# Designing a nanobody against an NAD(P)H-binding protein

Target, an NAD(P)H-binding protein from Bacteroidota (possibly one domain of it): MKIVITGSLGNISKPLAEELIRKKHAVTIISSKAERHVAIEALGARVAIGTIQDAEFLTETFKGADIVYLMEA

Starting nanobody, numbered sequentially along its chain: QVQLQESGGGLVQAGGSLRLSCAASGNISSFMSMGWYRQAPGKERELVASIITAGITDYADSVKGRFTISRDNAKNTVYLQMNSLKPEDTAVYYCAAARAYISYRGRPPPDSYDYWGQGTQVTVSS

Predicted starting complex, target first:
């Protein structure tokens, strides 16, 4: 499945992303911090840099996703 | 601790309009997702409209073009403008809210909401 989650690679997002990637799902992680790009890609996820307050960014990021999970920090 | 209170329901003739409001109170700073559900007698509760903080909306096909959801993020309040009402819109309308937005194929399932109002009756007479 194609899955979009918010994630700072913290206590909730990183273990979730790792499990989903292990199960061969296509994971995109939203981060507002461009410096997180390398760490996110090292997990095997795609990165989307932007904010969850930006409707245009979210609309584009959600295209083709089966599941979306957004939570504020 | 969080309470959702609907208002604005009532009796209206077909073709008329109503505006529903739902205000959140209690110890919570914001909701990522808010929405409206409805349940007619003998039917399952169904999504009418949902909205997230960024303003992205989703509508049931049966209400598209007639109903408009909006929200005031600062007041944790969601609104449903209901125009061109039909007798089949008769139902109890429930406000729902959640801290997280969870969707499957672009629609939030009902079990993704944490808080529910007690409902407000909308009756549309022919």
């Amino acid at each position: 499945m194609k899955i979009v989650i918010t994630g700072s690679l913290g206590n909730i997002s990183k273990p979730l992303a790792e499990e989903l990637i292990r199960k061969k799902h296509a994971v995109t992680i939203i981060s507002s911090k461009a410096e997180r790009h390398v760490a996110i890609e090292a997990l095997g996820a795609r990165v989307a840099i932007g904010t969850i307050q930006d409707a245009e960014f979210l609309t584009e990021t959600f295209k083709g996703a089966d599941i979306v999970y957004l939570m504020e920090a | 601790q969080v309470q959702l209170q609907e208002s604005g329901g009532g009796l209206v003739q077909a073709g008329g309009s109503l505006r529903l409001s739902c205000a959140a109170s209690g110890n919570i700073s914001s909701f990522m997702s808010m929405g409206w559900y409805r349940q007619a007698p003998g039917k399952e509760r169904e999504l009418v409209a949902s909205i997230i903080t960024a303003g992205i909306t989703d509508y049931a096909d049966s209400v598209k073009g007639r109903f408009t959801i909006s929200r005031d993020n600062a007041k944790n309040t969601v609104y449903l403008q209901m125009n061109s009402l039909k007798p089949e819109d008769t139902a109890v309308y429930y406000c729902a809210a959640a801290r997280a937005y969870i969707s499957y194929r672009g629609r939030p399932p009902p079990d993704s909401y944490d808080y529910w109002g007690q409902g407000t009756q909308v009756t549309v007479s022919s």

All structures and binding effects here are predicted by computation, not measured.

## Round 1

Q: What do Ala54→Ile + Tyr101→Arg do to the starting nanobody?

A: Predicted affinity falls sharply, so both are dropped. Ala54 in CDR2 rests against target Gln53 and Ala55, while Tyr101 in CDR3 lies on target Val68 and Leu70. The variant has no reliable pose, but crowding at 54 or a charge on that nonpolar surface could be responsible.

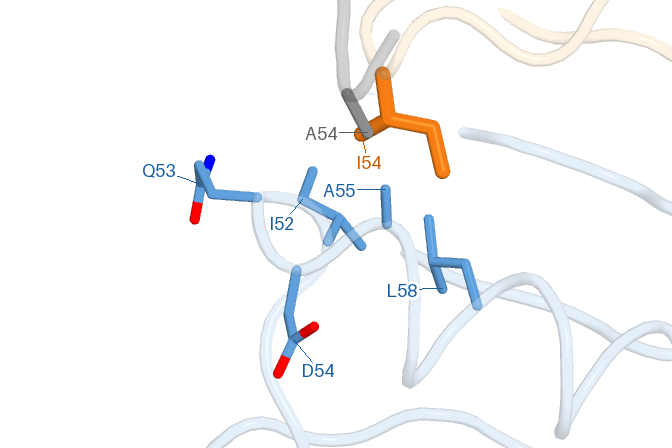
Ala54→Ile near target Gln53 and Ala55, with the old side chain gray, the new one orange and the target's residues blue. Dashes in these pictures mark polar contacts in a single prediction; the text counts only contacts that most of the models share.

## Round 2

Q: How does Ala100→Ser + Pro108→Ala, both in CDR3, compare?

A: It scores below the starting design, which stays. Ala100 packs against target Tyr69 and Met71, whereas the more polar serine only grazes that stretch. Position 108 has no lasting target contact either way, though losing proline could loosen the loop.

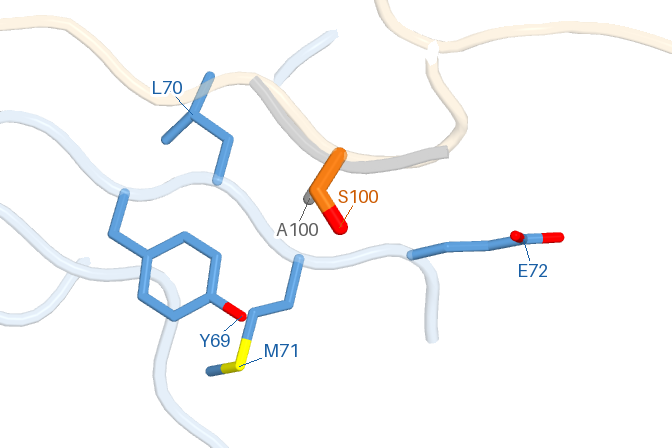
Ala100→Ser beside target Tyr69, Leu70, Met71 and Glu72.

## Round 3

Q: What happens with Met32→Leu + Tyr104→Phe?

A: Predicted affinity rises, and both changes carry forward. In CDR1, Met32 contacts target Ile52 and Glu72; leucine contacts target Ile52 and Leu70, a plausibly better hydrophobic match. CDR3 position 104 just brushes target Asp66 and Ile67, with or without its hydroxyl.

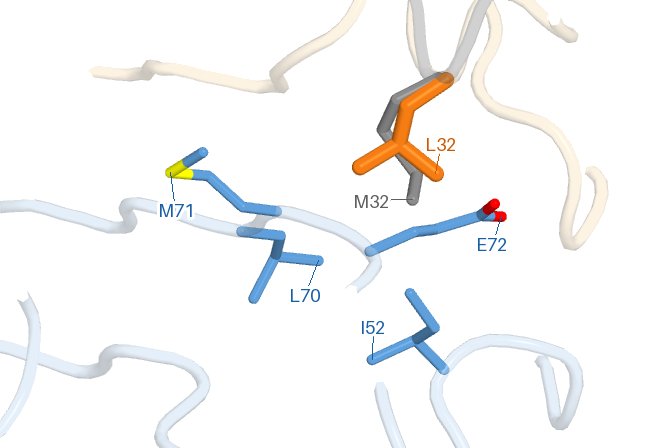
Met32→Leu among target Ile52, Leu70, Met71 and Glu72.

## Round 4

Q: Where does Thr53→Val + Ile102→Phe leave the design?

A: It is less likely to bind, by the model, and is set aside. In CDR3, Phe102 keeps isoleucine's contact with target Tyr69 and adds target Ile67. In CDR2, Val53 remains lightly in touch with target Ile52 and Gln53 but no longer Glu72. Losing threonine's hydroxyl may matter, though the contacts give no clear explanation.

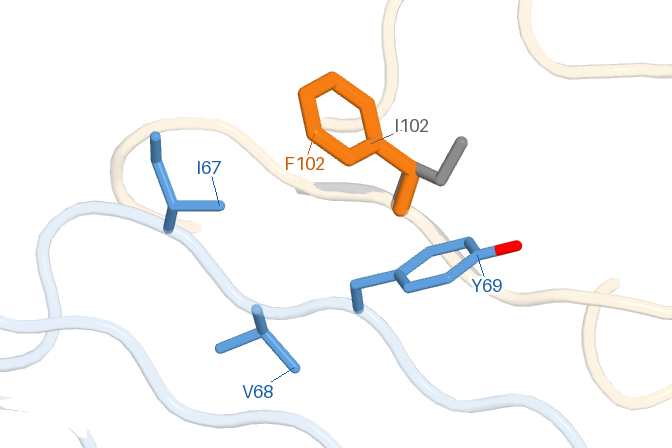
Ile102→Phe next to target Ile67, Val68 and Tyr69.

## Round 5

Q: What comes of Tyr101→Gly + Ser103→Leu in CDR3?

A: The pair is computed to be favorable and joins the best design so far. Glycine gives up the ring's packing on target Phe62, Val68 and Leu70, while Leu103 takes over Phe62 and Val68. The backbone hydrogen bonds survive, from 101 to target Leu70 and from 103 to target Val68. The changes may cooperate, one vacating space that the other fills.

Elsewhere, binder Ile52 reaches target Leu70, and Thr53 hydrogen-bonds to the backbone of target Ile52. Leu32 trades target Ile52 for Glu72, while Ile56 and Arg105 stop packing on target Phe62 and Asp66, respectively.

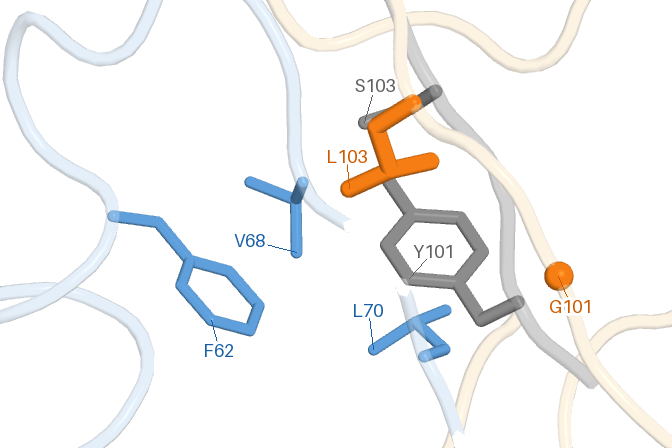
Tyr101→Gly + Ser103→Leu facing target Phe62, Val68 and Leu70.

## Round 6

Q: How does the model respond to Leu32→Asn + Ile102→Tyr?

A: Predicted affinity drops steeply, and neither change stays. Leu32 sits against target Leu70, Met71 and Glu72, and Ile102 against target Tyr69. No dependable pose emerges, but a polar amide probably suits leucine's largely greasy surroundings poorly.

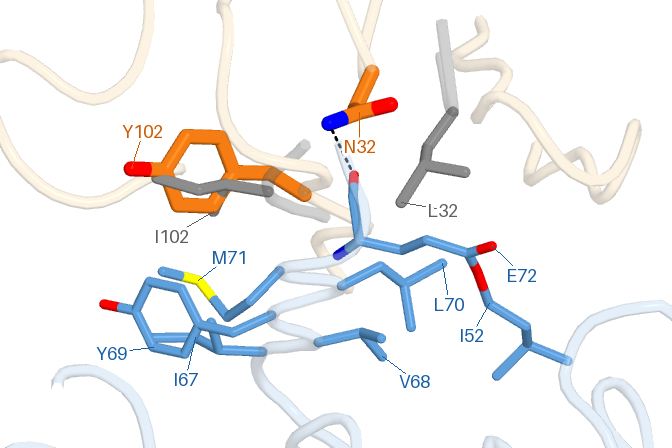
Leu32→Asn + Ile102→Tyr with target Ile52 and the stretch from Ile67 to Glu72.

## Round 7

Q: What about Arg99→Ile + Ile102→Phe?

A: This scores above the best design so far and replaces it. Phe102 packs on target Tyr69 as isoleucine did, and Ala100 gains contact with target Met71. CDR3 position 99 has no steady target contact before or after, so any effect there is probably indirect. Phe102 also appeared in the unfavorable round 4, so its partner change or the reshaped loop seems to matter.

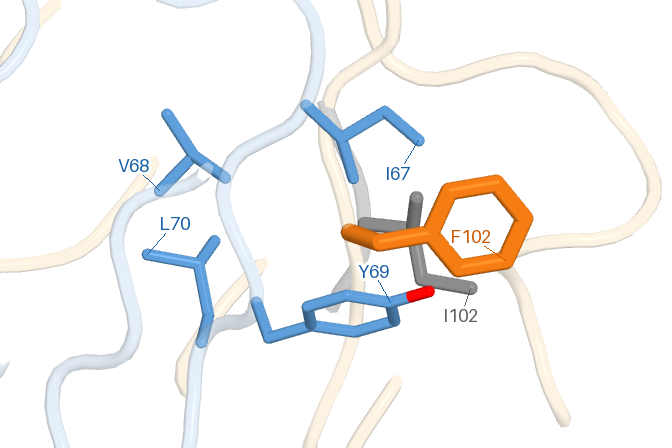
Ile102→Phe alongside target Ile67, Val68, Tyr69 and Leu70.

## Round 8

Q: What is the effect of Leu32→Val + Gly101→Ile?

A: The pair is computed to be strongly unfavorable and is discarded. Val32 keeps leucine's partners, and Ile101 adds packing on target Leu70 while retaining the backbone bond. Arg105 gains a salt bridge to target Asp66, but Leu103 loses target Phe62, and Ala100 shifts from target Met71 to Tyr69. A branched side chain at 101 may push Leu103 out of place.

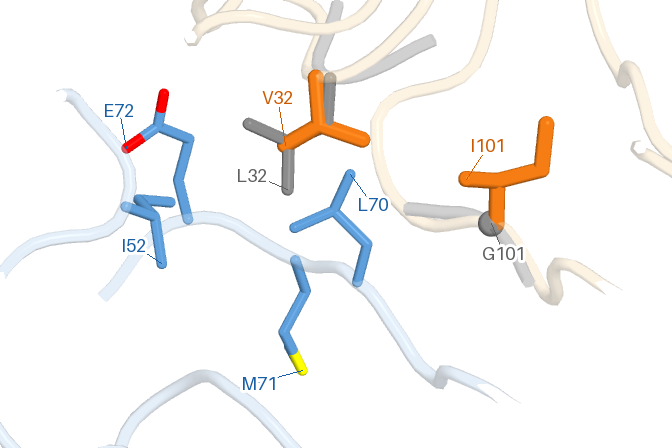
Leu32→Val + Gly101→Ile around target Ile52, Leu70, Met71 and Glu72.

## Round 9

Q: How does Ala54→Leu + Leu103→Ile fare?

A: It scores far below the best design so far and is not kept. Leu54 contacts target Ile52 and Gln53 instead of Gln53 and Ala55. Ile103 keeps leucine's contacts and adds target Leu70, and Phe104 settles against target Ile67. However, Thr53's hydrogen bond and Ala100's contact with target Met71 disappear, suggesting that bulk at 54 may displace CDR2.

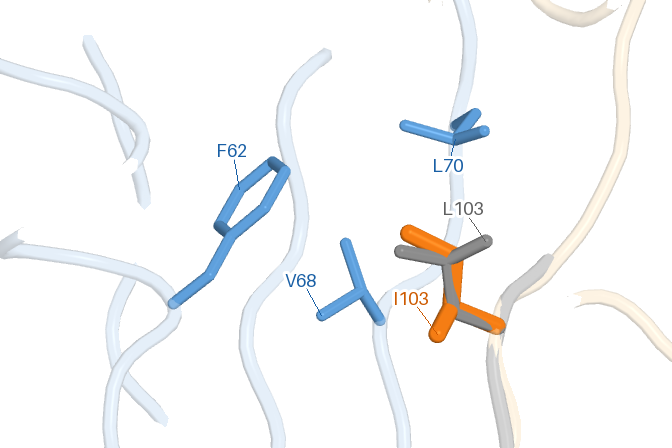
Leu103→Ile against target Phe62, Val68 and Leu70.

## Round 10

Q: What follows from Leu32→Trp + Phe102→Leu?

A: Binding becomes much less likely, by the model, so both are rejected. Trp32 reaches target Thr6, Ile52 and Leu70 and hydrogen-bonds to the backbone of target Met71, but Leu102 loses target Tyr69. Ile99 and Ala100 meet target Glu72, and Arg105 forms a salt bridge with target Asp66. Meanwhile, Thr53's hydrogen bond goes, as does packing by binder Ile52 on target Leu70 and by Ala100 on target Met71. The large indole may force a poorer overall fit.

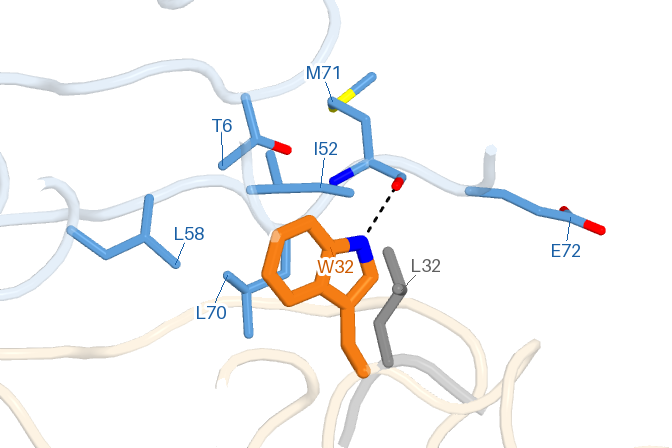
Leu32→Trp amid target Thr6, Ile52, Leu70 and Met71.

## Round 11

Q: What does the model make of Leu32→Arg + Leu103→Glu?

A: Predicted affinity falls a long way, and both leucines stay. The variant cannot be placed with confidence. Leu32 covers target Leu70 and Met71, and Leu103 covers target Phe62 and Val68, so burying charges there is probably costly, even with target Glu72 near position 32.

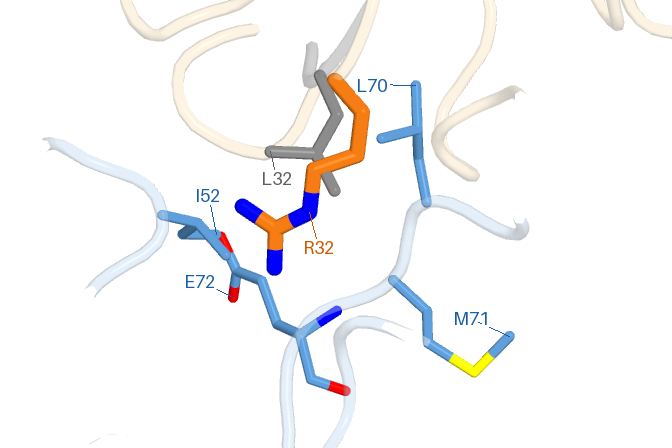
Leu32→Arg laid onto the earlier design's pose, near target Ile52, Leu70, Met71 and Glu72.

## Round 12

Q: How does Leu32→Gly + Ala100→Phe turn out?

A: The result is computed to be highly unfavorable and is dropped. Both original residues pack on target Met71. With no trustworthy pose, the cause is uncertain: glycine may leave a cavity, and phenylalanine may not fit where alanine does.

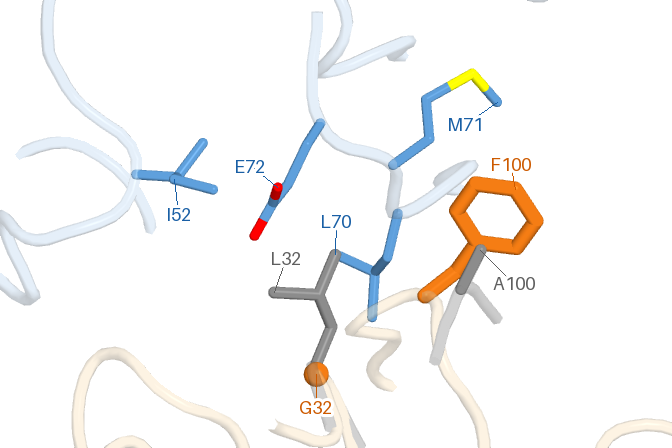
Leu32→Gly + Ala100→Phe laid onto the earlier design's pose, by target Ile52, Leu70, Met71 and Glu72.

## Round 13

Q: What results from Leu103→Gln + Arg105→His in CDR3?

A: The variant scores far below the best design so far, which stands. The original residues form backbone hydrogen bonds with target Val68 and Asp66, respectively, and the variant's pose is unresolved. Glutamine is probably a poor substitute for leucine against target Phe62, though histidine may contribute too.

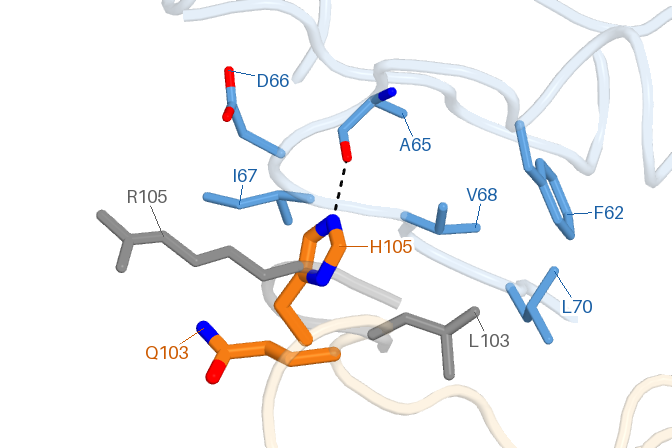
Leu103→Gln + Arg105→His near target Phe62, Asp66 and Val68.

## Round 14

Q: What do Ala54→Met + Ala100→Gly bring?

A: Predicted affinity plunges, and neither is adopted. The alanines fit against target Gln53 and Ala55, and target Met71, respectively. No convincing pose is found. Methionine may crowd position 54, while glycine removes the methyl group at 100.

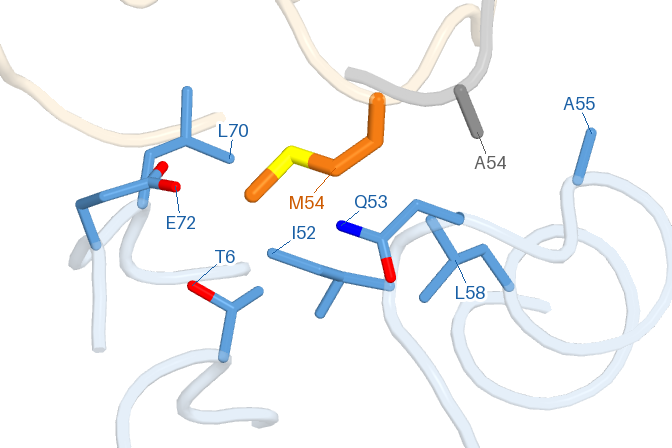
Ala54→Met near target Ile52, Gln53, Ala55 and Leu58.

## Round 15

Q: And Ala100→Gly + Phe104→Tyr?

A: Predicted affinity is about unchanged, so the best design so far remains. Gly100 leaves target Met71 and only skims Leu70, Tyr104 stays loosely beside target Asp66 and Ile67, and binder Ala54 gains target Asp54. Glycine's tolerance here points to Met54 as the likelier problem in round 14.

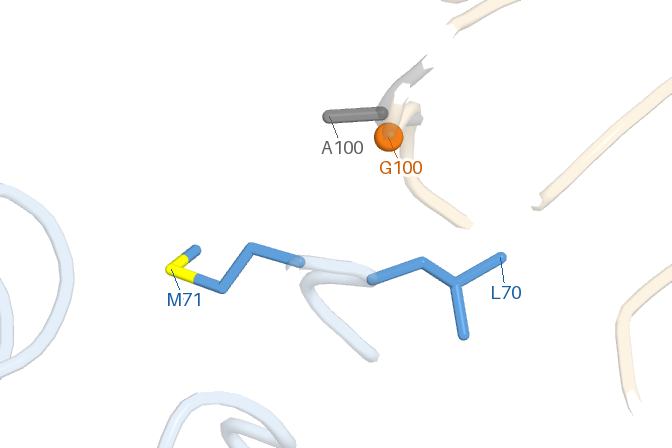
Ala100→Gly beside target Leu70 and Met71.

## Round 16

Q: What happens on restoring two starting residues, Ile99→Arg + Gly101→Tyr?

A: The design is far less likely to bind, by the model, and both reversions are dropped. Arg99 makes no steady contact. Tyr101 keeps the backbone bond and packs on target Phe62 and Leu70, while Ala100 gains target Tyr69 and Phe104 gains target Ile67. However, Leu32 loses target Met71, binder Ile52 loses target Leu70, and Thr53's hydrogen bond breaks. The ring may compete with Leu103 for space.

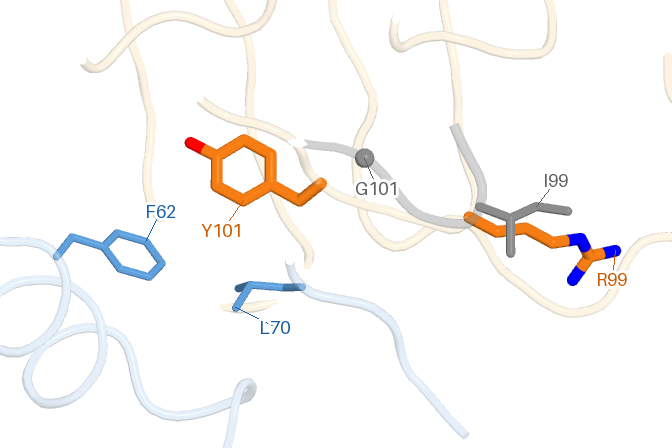
Ile99→Arg + Gly101→Tyr with target Phe62 and Leu70.

## What this target wants

The best design overall comes from round 7. It has a confidently predicted interface and scores far above the start, carrying Met32→Leu + Arg99→Ile + Tyr101→Gly + Ile102→Phe + Ser103→Leu + Tyr104→Phe.

Final sequence: QVQLQESGGGLVQAGGSLRLSCAASGNISSFLSMGWYRQAPGKERELVASIITAGITDYADSVKGRFTISRDNAKNTVYLQMNSLKPEDTAVYYCAAAIAGFLFRGRPPPDSYDYWGQGTQVTVSS

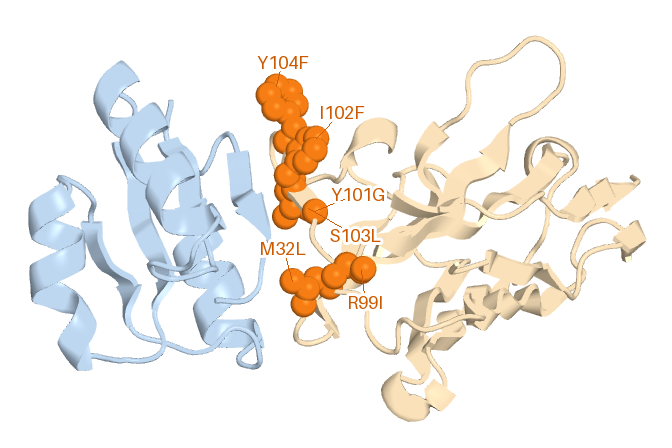
The final complex, with the target pale blue, the binder pale orange and side chains that differ from the start as orange spheres.

Because changes came in pairs, preferences at single positions are inferences. The predictions favor a CDR3 running along the target's strand, with backbone hydrogen bonds from Gly101, Leu103 and Arg105 to target Leu70, Val68 and Asp66. They favor glycine at 101 together with leucine at 103, which covers target Phe62 and Val68. Phe102 lies on target Tyr69, having arrived with the non-contacting Ile99. Position 100 suits alanine or glycine, and 104 takes either phenylalanine or tyrosine.

In CDR1, the model prefers a medium-sized hydrophobic residue, leucine, at 32 against target Leu70, Met71 and Glu72. In CDR2, it favors a small Ala54 against target Gln53 and Ala55, with Thr53 bonding to the backbone of target Ile52. Binder Ile52 adds hydrophobic packing on target Leu70, and Ile56 on target Ala55 and Leu58.

The predictions argue against polar or charged residues at 32 and 103, much smaller or larger ones at 32, bulk at 54 or 100, and a large side chain at 101 once Leu103 is present. Extra contacts are no guarantee of a better prediction when existing ones are lost.